The starting design was an 87-residue helical minibinder that lay with its second helix across the bacterial transcriptional regulatory protein SrrA, supported by its third helix.

Target sequence: MPDGKKPKILVIDDDDLVRATIVAVLERADVEVSEAADGDVGMRLFEEGAHDVVITDILMPNREGIETIRDLRRSKEDVKIIAISGGGNIDKMQLLDLAQKFGADRVLPKPFTPQQVLTTLDEVLAERD

Starting binder: PSEEELTPEERKELIKKLEKKAKEIEKKLKKKIKENEGKSKEAVEYYKYLLQDIRKQRKGMSPSSKSVLLFKELLKEIEEMIKEGLN

Structure prediction before any mutation:
Amino acid sequence: MPDGKKPKILVIDDDDLVRATIVAVLERADVEVSEAADGDVGMRLFEEGAHDVVITDILMPNREGIETIRDLRRSKEDVKIIAISGGGNIDKMQLLDLAQKFGADRVLPKPFTPQQVLTTLDEVLAERD
Amino acid sequence: PSEEELTPEERKELIKKLEKKAKEIEKKLKKKIKENEGKSKEAVEYYKYLLQDIRKQRKGMSPSSKSVLLFKELLKEIEEMIKEGLN
């Protein structure tokens, strides 16, 4: 996709510190980052920028979080979605089940490390249909 | 024998130990934040995030055996994250 172009990443999270942490970690990657503090702002940015990956908080599944994921898929079917969720005790099979439940490609459980953010990003960027 | 209902006395003693451990970890995190101020924005944000998480989970901890054991696991995870650092 971005052959010689930086992937465009959108980070949506209403927790300023979590959002700032993810953005700071992404500075180590060769990517462009946009950020939004809520789903409505996130959707407007996405519609203007058509980002390659969206990292969005759904700490407790709520209508706005799930609705945002569904709206993203409607706008760009092949967008890669990383959902941030609560709960640190996750085996690999549970993460995939949760991703399917939310309509996301991957789930990033809290608390997360910088390496987990970067590895998860690399995985979704490498995926092709 | 991974999980069992804790007796009230066992739970009380574990809570006391976990509060002491949490304070130790918070002290480590505050030191990491100070060491990285003006040097690494990523590190400051990351350690502040971990500190926020411990404080939220401690405030949300109930005296039930399940809640106390979940907090124990969180503290173990965060200690490992501190050892790993930003790598």

On one side, binder Glu42, Glu45, Lys48 and Gln52 followed the target helix running from Leu17 to Arg28, while binder Gln52 and Lys56 engaged the target's nearby Asp15. On the other, binder Tyr46, Leu74 and Met81 covered the target's Pro111 to Pro114 stretch. Binder Tyr49 spanned both surfaces. All structures and binding outcomes here were computed, and none was measured.

## Mutant 1: Lys48→Phe

Binder Lys48 rested against target Leu17. Placing Phe there shifted predicted binding unfavorably, so the starting design remained the incumbent, the best design so far. The mutant could not be positioned reliably on the target. Possibly a rigid ring fitted beside Leu17 less easily than the flexible lysine chain.

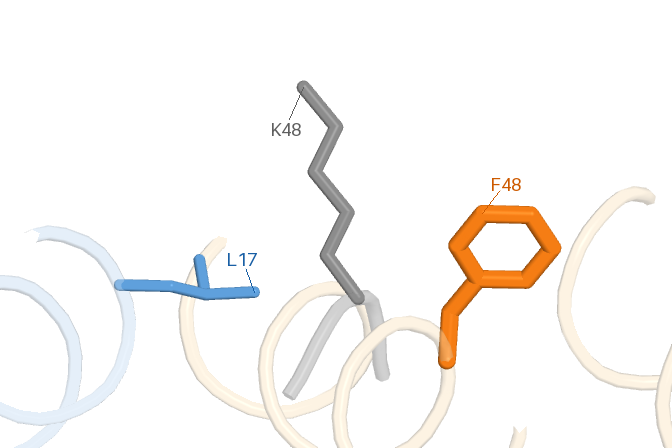
Lys48→Phe beside target Leu17, with the mutant laid onto the earlier pose, the old side chain gray, the new one orange and target residues blue. These views use one predicted model apiece and draw its polar contacts as dashes; the description keeps to bonds found in a majority of the models.

## Mutant 2: Glu45→Trp

Binder Glu45 touched target Thr21 and made a backbone hydrogen bond to it. With Trp, modelled binding persisted about unchanged, and the edit was not kept. Trp retained the hydrogen bond and reached target Ala20 and Ala24, but binder Tyr49 lost contact with Thr21. The gain and loss may have cancelled.

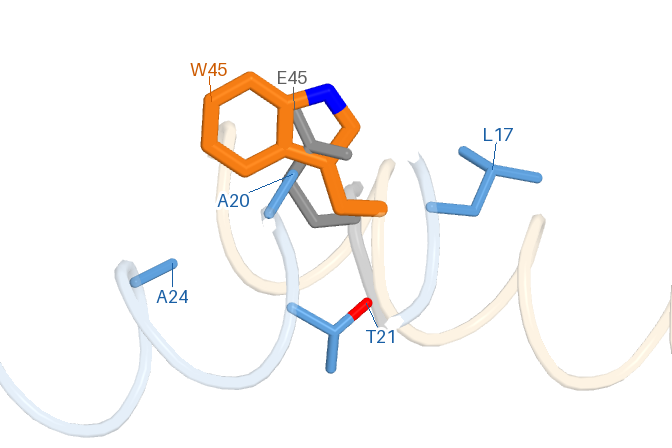
Glu45→Trp with target Leu17, Ala20, Thr21 and Ala24.

## Mutant 3: Gln52→Trp, Asp53→Trp, Glu77→His

Binder Gln52 hydrogen-bonded to target Asp15 and leaned on Leu17, while binder Asp53 and Glu77 only grazed target Pro111. Following these edits, the binder was expected to bind less tightly than the incumbent. No dependable pose emerged. Replacing a polar partner of Asp15 and adding two bulky neighbors could both have hurt, but the effects could not be separated.

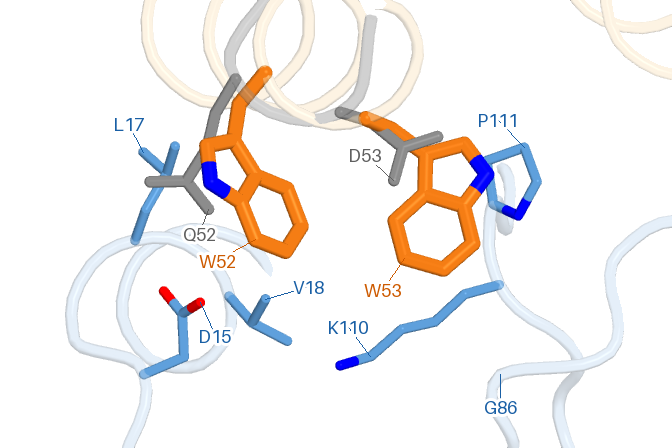
Gln52→Trp and Asp53→Trp with target Asp15, Leu17, Val18, Lys110 and Pro111.

## Mutant 4: Leu50→Met

Binder Leu50 made only glancing contact with target Pro111. With Met, computed binding went down, and the incumbent stood. The mutant's placement was uncertain, so contacts did not explain the loss.

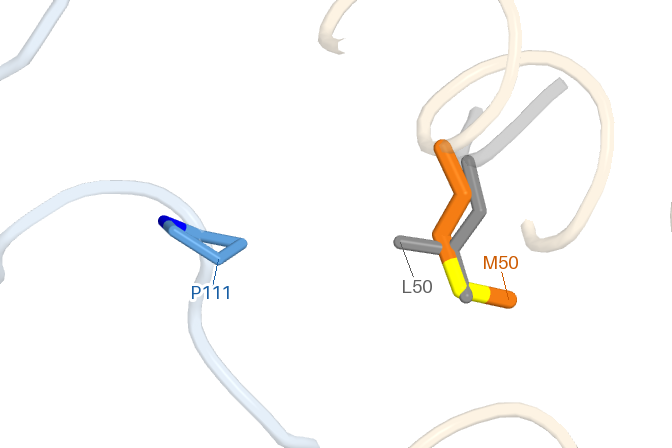
Leu50→Met near target Pro111.

## Mutant 5: Met81→Phe

From the third helix, binder Met81 lay against target Pro111, Phe112 and Thr113. Phe rendered the binder far less potent in the prediction and was dropped. No trustworthy pose resulted. Methionine can bend around an uneven loop, which a flat ring may have been unable to do.

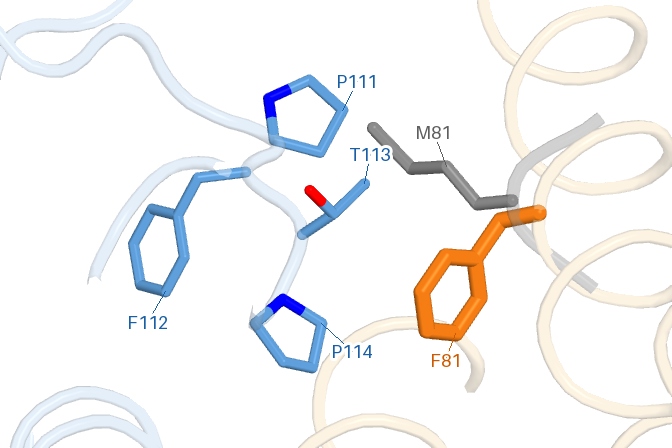
Met81→Phe, laid onto the earlier pose, with target Pro111, Phe112, Thr113 and Pro114.

## Mutant 6: Asp53→Gln

Binder Asp53 sat at the fringe of target Pro111. Gln shifted predicted binding favorably by a large margin, and this mutant became the incumbent. The new side chain merely brushed target Lys110 and Pro111, too little to explain the gain. Gln suits a helix better than Asp and is cheaper to shield from water, either of which might have contributed.

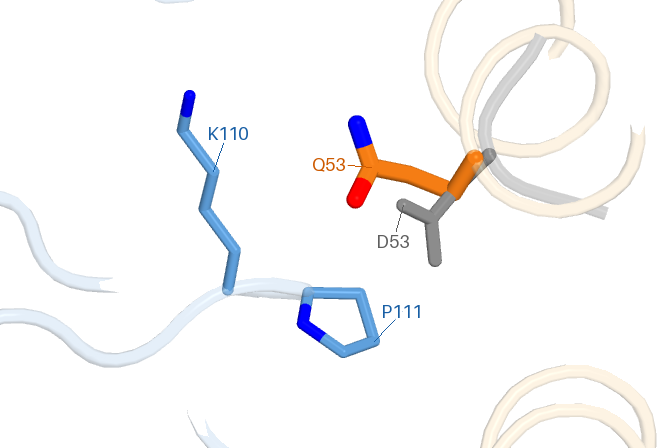
Asp53→Gln with target Lys110 and Pro111.

## Mutant 7: Glu73→Tyr

Binder Glu73, on the third helix, just reached target Asn89. With Tyr, modelled binding deteriorated sharply relative to the incumbent. The ring found no consistent partner on the target, and binder Glu42 stopped packing against target Arg28. That distant change suggested an indirect effect, though it hardly accounted for so large a loss.

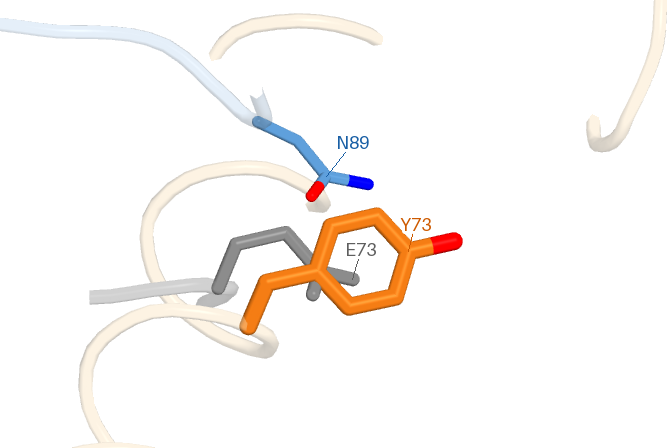
Glu73→Tyr near target Asn89.

## Mutant 8: Tyr49→Leu

Binder Tyr49 contacted target Val18, Thr21, Pro111 and Phe112 and hydrogen-bonded to the Phe112 backbone. Following the edit, the binder was predicted to bind far more tightly, and Leu49 was carried forward alongside Gln53.

The pose moved, placing Leu49 against target Thr21, Phe112, Thr113 and Pro114. Binder Glu45 gained a salt bridge to target Arg28, binder Gln52 a hydrogen bond to Thr21, and binder Gln53 firmer contact with Pro111. Binder Glu42 came away from target Ala24, Val25 and Arg28. The benefit probably came from a smaller side chain letting the whole helix resettle.

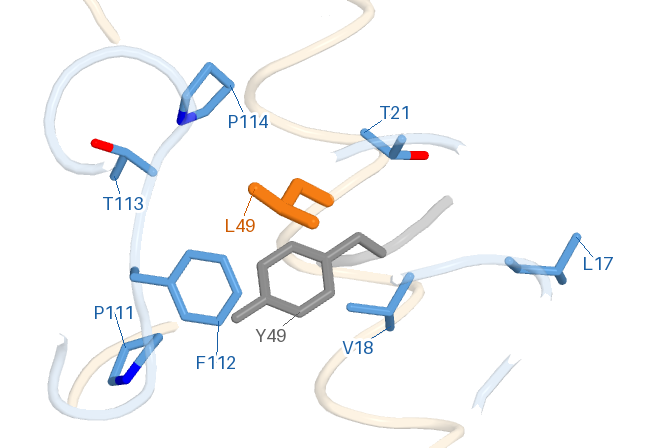
Tyr49→Leu between target Leu17, Val18 and Thr21 and the target's Pro111 to Pro114 stretch.

## Mutant 9: Glu42→Val, Glu45→Leu, Tyr46→Trp

In the incumbent, Glu42 had no stable target contact, Glu45 paired with target Arg28, and Tyr46 touched target Thr113. With these edits, computed binding went up, and all three were kept.

The binder shifted again. Val42 settled against target Ala24, Val25 and Pro114. Leu45 covered target Ala20 and Thr21, with a backbone hydrogen bond to the latter. Trp46 lay on target Thr113 and Pro114 and hydrogen-bonded to the Phe112 backbone. Elsewhere, binder Lys41 formed a salt bridge with target Glu27, and binder Lys48 and Leu49 picked up target Leu17. Leu49 left Thr113 and Pro114, and binder Gln52 lost its bond to Thr21. Nonpolar side chains plausibly suited this largely hydrophobic surface better than glutamates, although the gain belonged to the set as a whole.

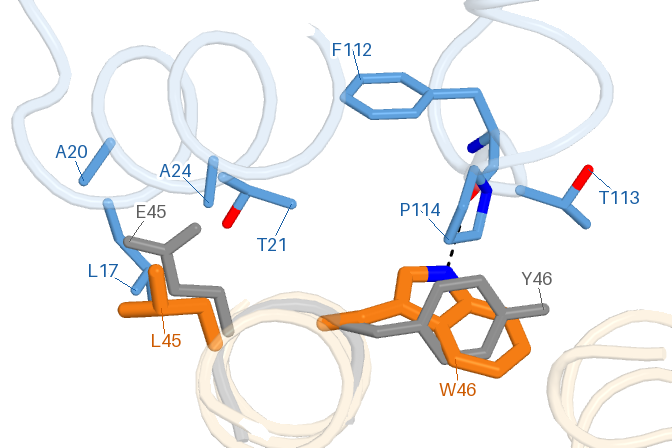
Glu45→Leu and Tyr46→Trp, with the old binder laid onto the new pose, beside target Ala20, Thr21, Phe112, Thr113 and Pro114.

## Mutant 10: Leu49→Tyr

Binder Leu49 now touched target Leu17, Val18, Thr21 and Phe112. Restoring Tyr left predicted potency about the same, and Leu stayed. Tyr contacted target Val18, Pro111 and Phe112 and recovered its hydrogen bond to the Phe112 backbone, while binder Trp46 gained Thr21. Leucine's earlier advantage apparently depended on the surrounding residues and pose.

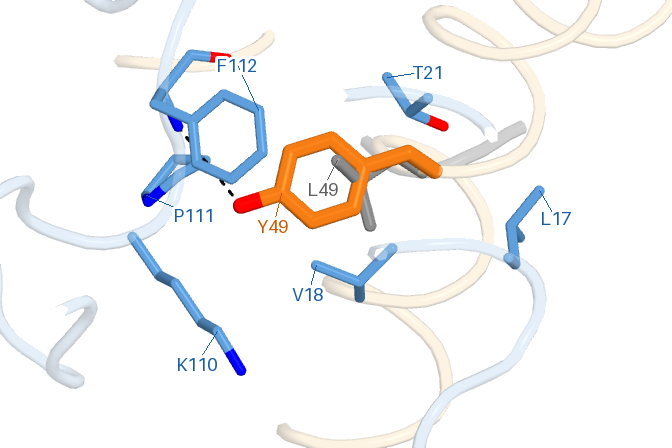
Leu49→Tyr with target Leu17, Val18, Thr21, Pro111 and Phe112.

## Mutant 11: Trp46→Tyr

Binder Trp46 covered target Thr113 and Pro114 and hydrogen-bonded to the Phe112 backbone. Putting Tyr back shifted modelled binding unfavorably, so Trp was retained. Tyr kept the packing but lacked the hydrogen bond, and binder Met81 lost contact with Thr113. This single edit supported a role for Trp46 itself, probably through its indole NH reaching the backbone carbonyl.

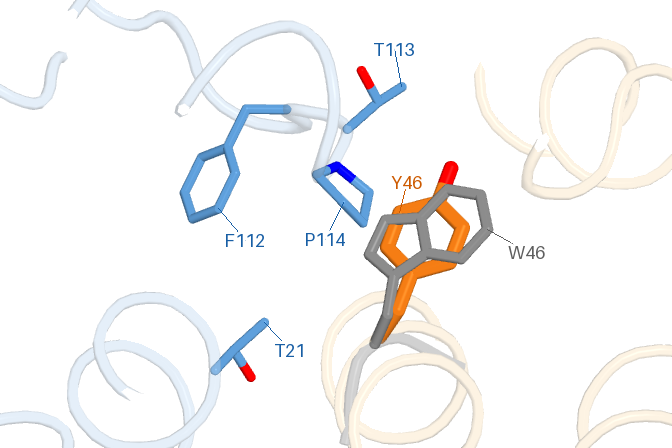
Trp46→Tyr with target Thr21, Phe112, Thr113 and Pro114.

## Mutant 12: Leu45→Ile, Trp46→Tyr, Leu50→Ile

Binder Leu45 sat on target Ala20 and Thr21, binder Trp46 engaged target Phe112 through Pro114, and binder Leu50 skimmed target Pro111. Relative to the incumbent, predicted binding deteriorated greatly. There was no reliable pose to inspect. Since Tyr46 alone had cost less, the isoleucines likely added to the damage, perhaps because branching close to the backbone fitted this helix poorly.

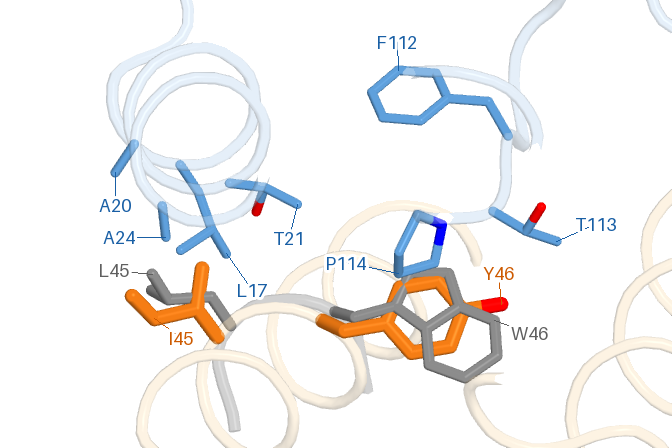
Trp46→Tyr and Leu45→Ile with target Ala20, Thr21, Phe112, Thr113 and Pro114.

## Mutant 13: Leu49→Ala

Binder Leu49 bridged target Leu17, Val18, Thr21 and Phe112. After trimming to Ala, the binder was expected to bind about as tightly as the incumbent, which stayed in place. Ala touched only Leu17. With Tyr, Leu and Ala performing alike, packing at this position seemed to contribute little in this background.

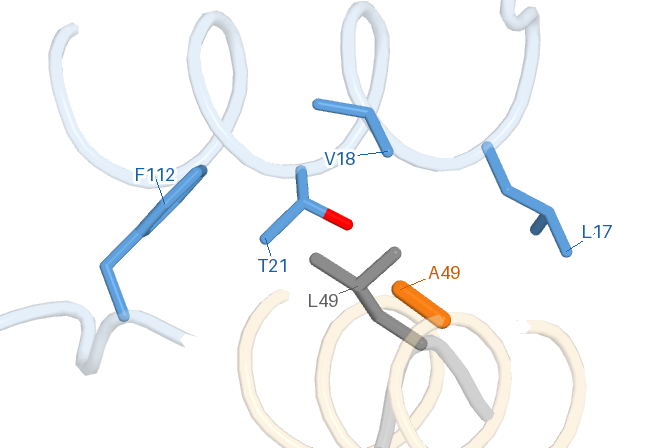
Leu49→Ala with target Leu17, Val18, Thr21 and Phe112.

## Mutant 14: Leu45→Arg, Lys56→Glu, Glu77→Arg

Binder Leu45 lay over target Ala20 and Thr21, binder Lys56 formed a salt bridge with target Asp15, and binder Glu77 lightly touched target Pro111. Computed binding went down with these edits, and none was kept.

Arg45 preserved the leucine's contacts and added a hydrogen bond to the Ala20 backbone. Arg77 only grazed target Pro111, Thr113 and Gln116. Glu56 put a negative charge beside Asp15, making repulsion the likeliest cause, although that edit was not tested alone.

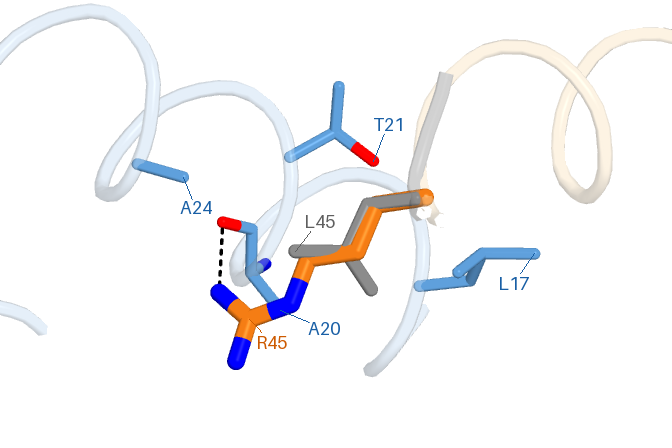
Leu45→Arg with target Leu17, Ala20, Thr21 and Ala24.

## Mutant 15: Lys56→Arg

Binder Lys56 paired with target Asp15. Arg rendered the binder neither more nor less potent in the model, so Lys stayed. The salt bridge survived, and binder Val42 gained contact with target Arg28. Either positive side chain appeared to serve.

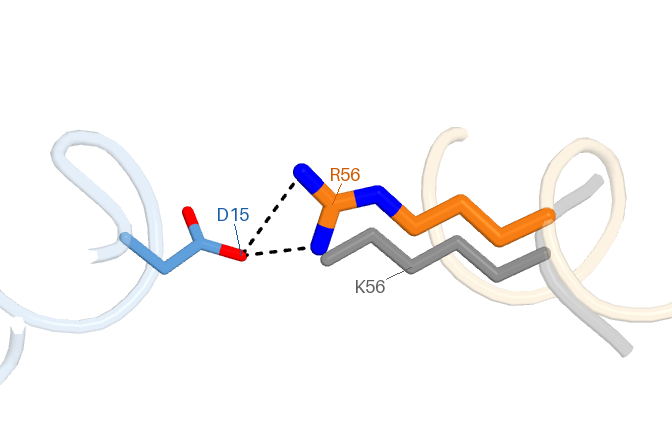
Lys56→Arg beside target Asp15.

## Mutant 16: Leu45→Asn, Trp46→His, Gln53→Trp

Binder Leu45 contacted target Ala20 and Thr21, binder Trp46 held target Phe112 through Pro114, and binder Gln53 rested on target Pro111. Together the edits caused a large unfavorable shift in predicted binding.

Asn45 still touched Thr21 but lost Ala20 and the backbone hydrogen bond. His46 touched Thr113 and Pro114 without bonding to Phe112, while Trp53 spread across target Lys110, Pro111 and Phe112. Losses at the first two positions may have outweighed that added surface, or Trp53 may itself have been harmful.

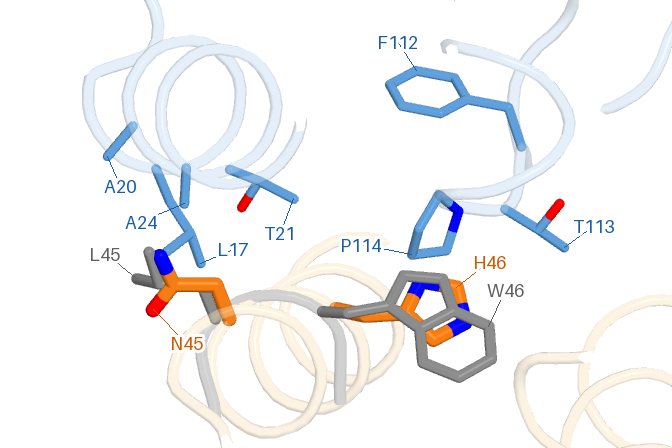
Trp46→His and Leu45→Asn with target Ala20, Thr21, Phe112, Thr113 and Pro114.

## The final design and what SrrA favored

The best design was mutant 9, carrying Glu42→Val, Glu45→Leu, Tyr46→Trp, Tyr49→Leu and Asp53→Gln. It was predicted to bind far better than the start, with a confidently modelled interface.

Final binder: PSEEELTPEERKELIKKLEKKAKEIEKKLKKKIKENEGKSKVAVLWYKLLLQQIRKQRKGMSPSSKSVLLFKELLKEIEEMIKEGLN

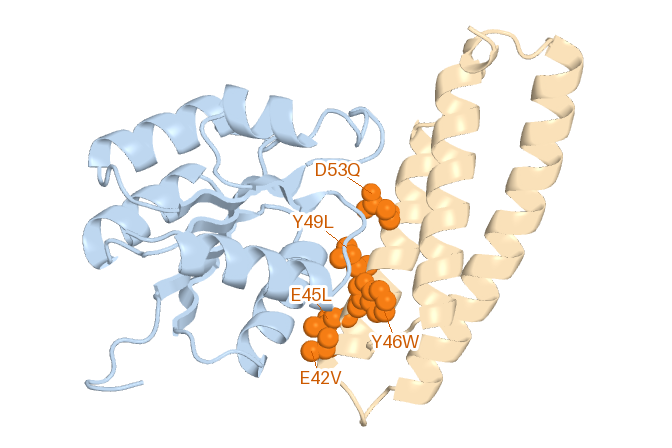
The final complex, with the target pale blue, the binder pale orange and side chains that differ from the start as orange spheres.

The predictions favored a binder helix with a hydrophobic center and polar ends. Trp46 had the clearest support in the center, combining packing on target Thr113 and Pro114 with a hydrogen bond to the Phe112 backbone. Binder Val42 and Leu45 covered the target's Ala20 to Val25 surface, though neither was tested alone. Binder position 49 favored Leu in one background and tolerated Tyr or Ala in the final one.

At the ends, the favored design placed Lys41 opposite target Glu27, and Gln52 plus a positive residue at 56 opposite target Asp15. Near target Pro111, the predictions strongly preferred Gln over Asp at binder position 53 and flexible Met over Phe at 81, with binder Leu74 adding packing.

They disfavored Phe at binder position 48, Met at 50 and Tyr at 46 or 73, along with combinations that put Glu at 56, Trp at 53, or Ile at 45 and 50. Extra aromatic bulk was no general route to better predicted binding, and it paid off only where the ring also supplied a well-placed hydrogen bond.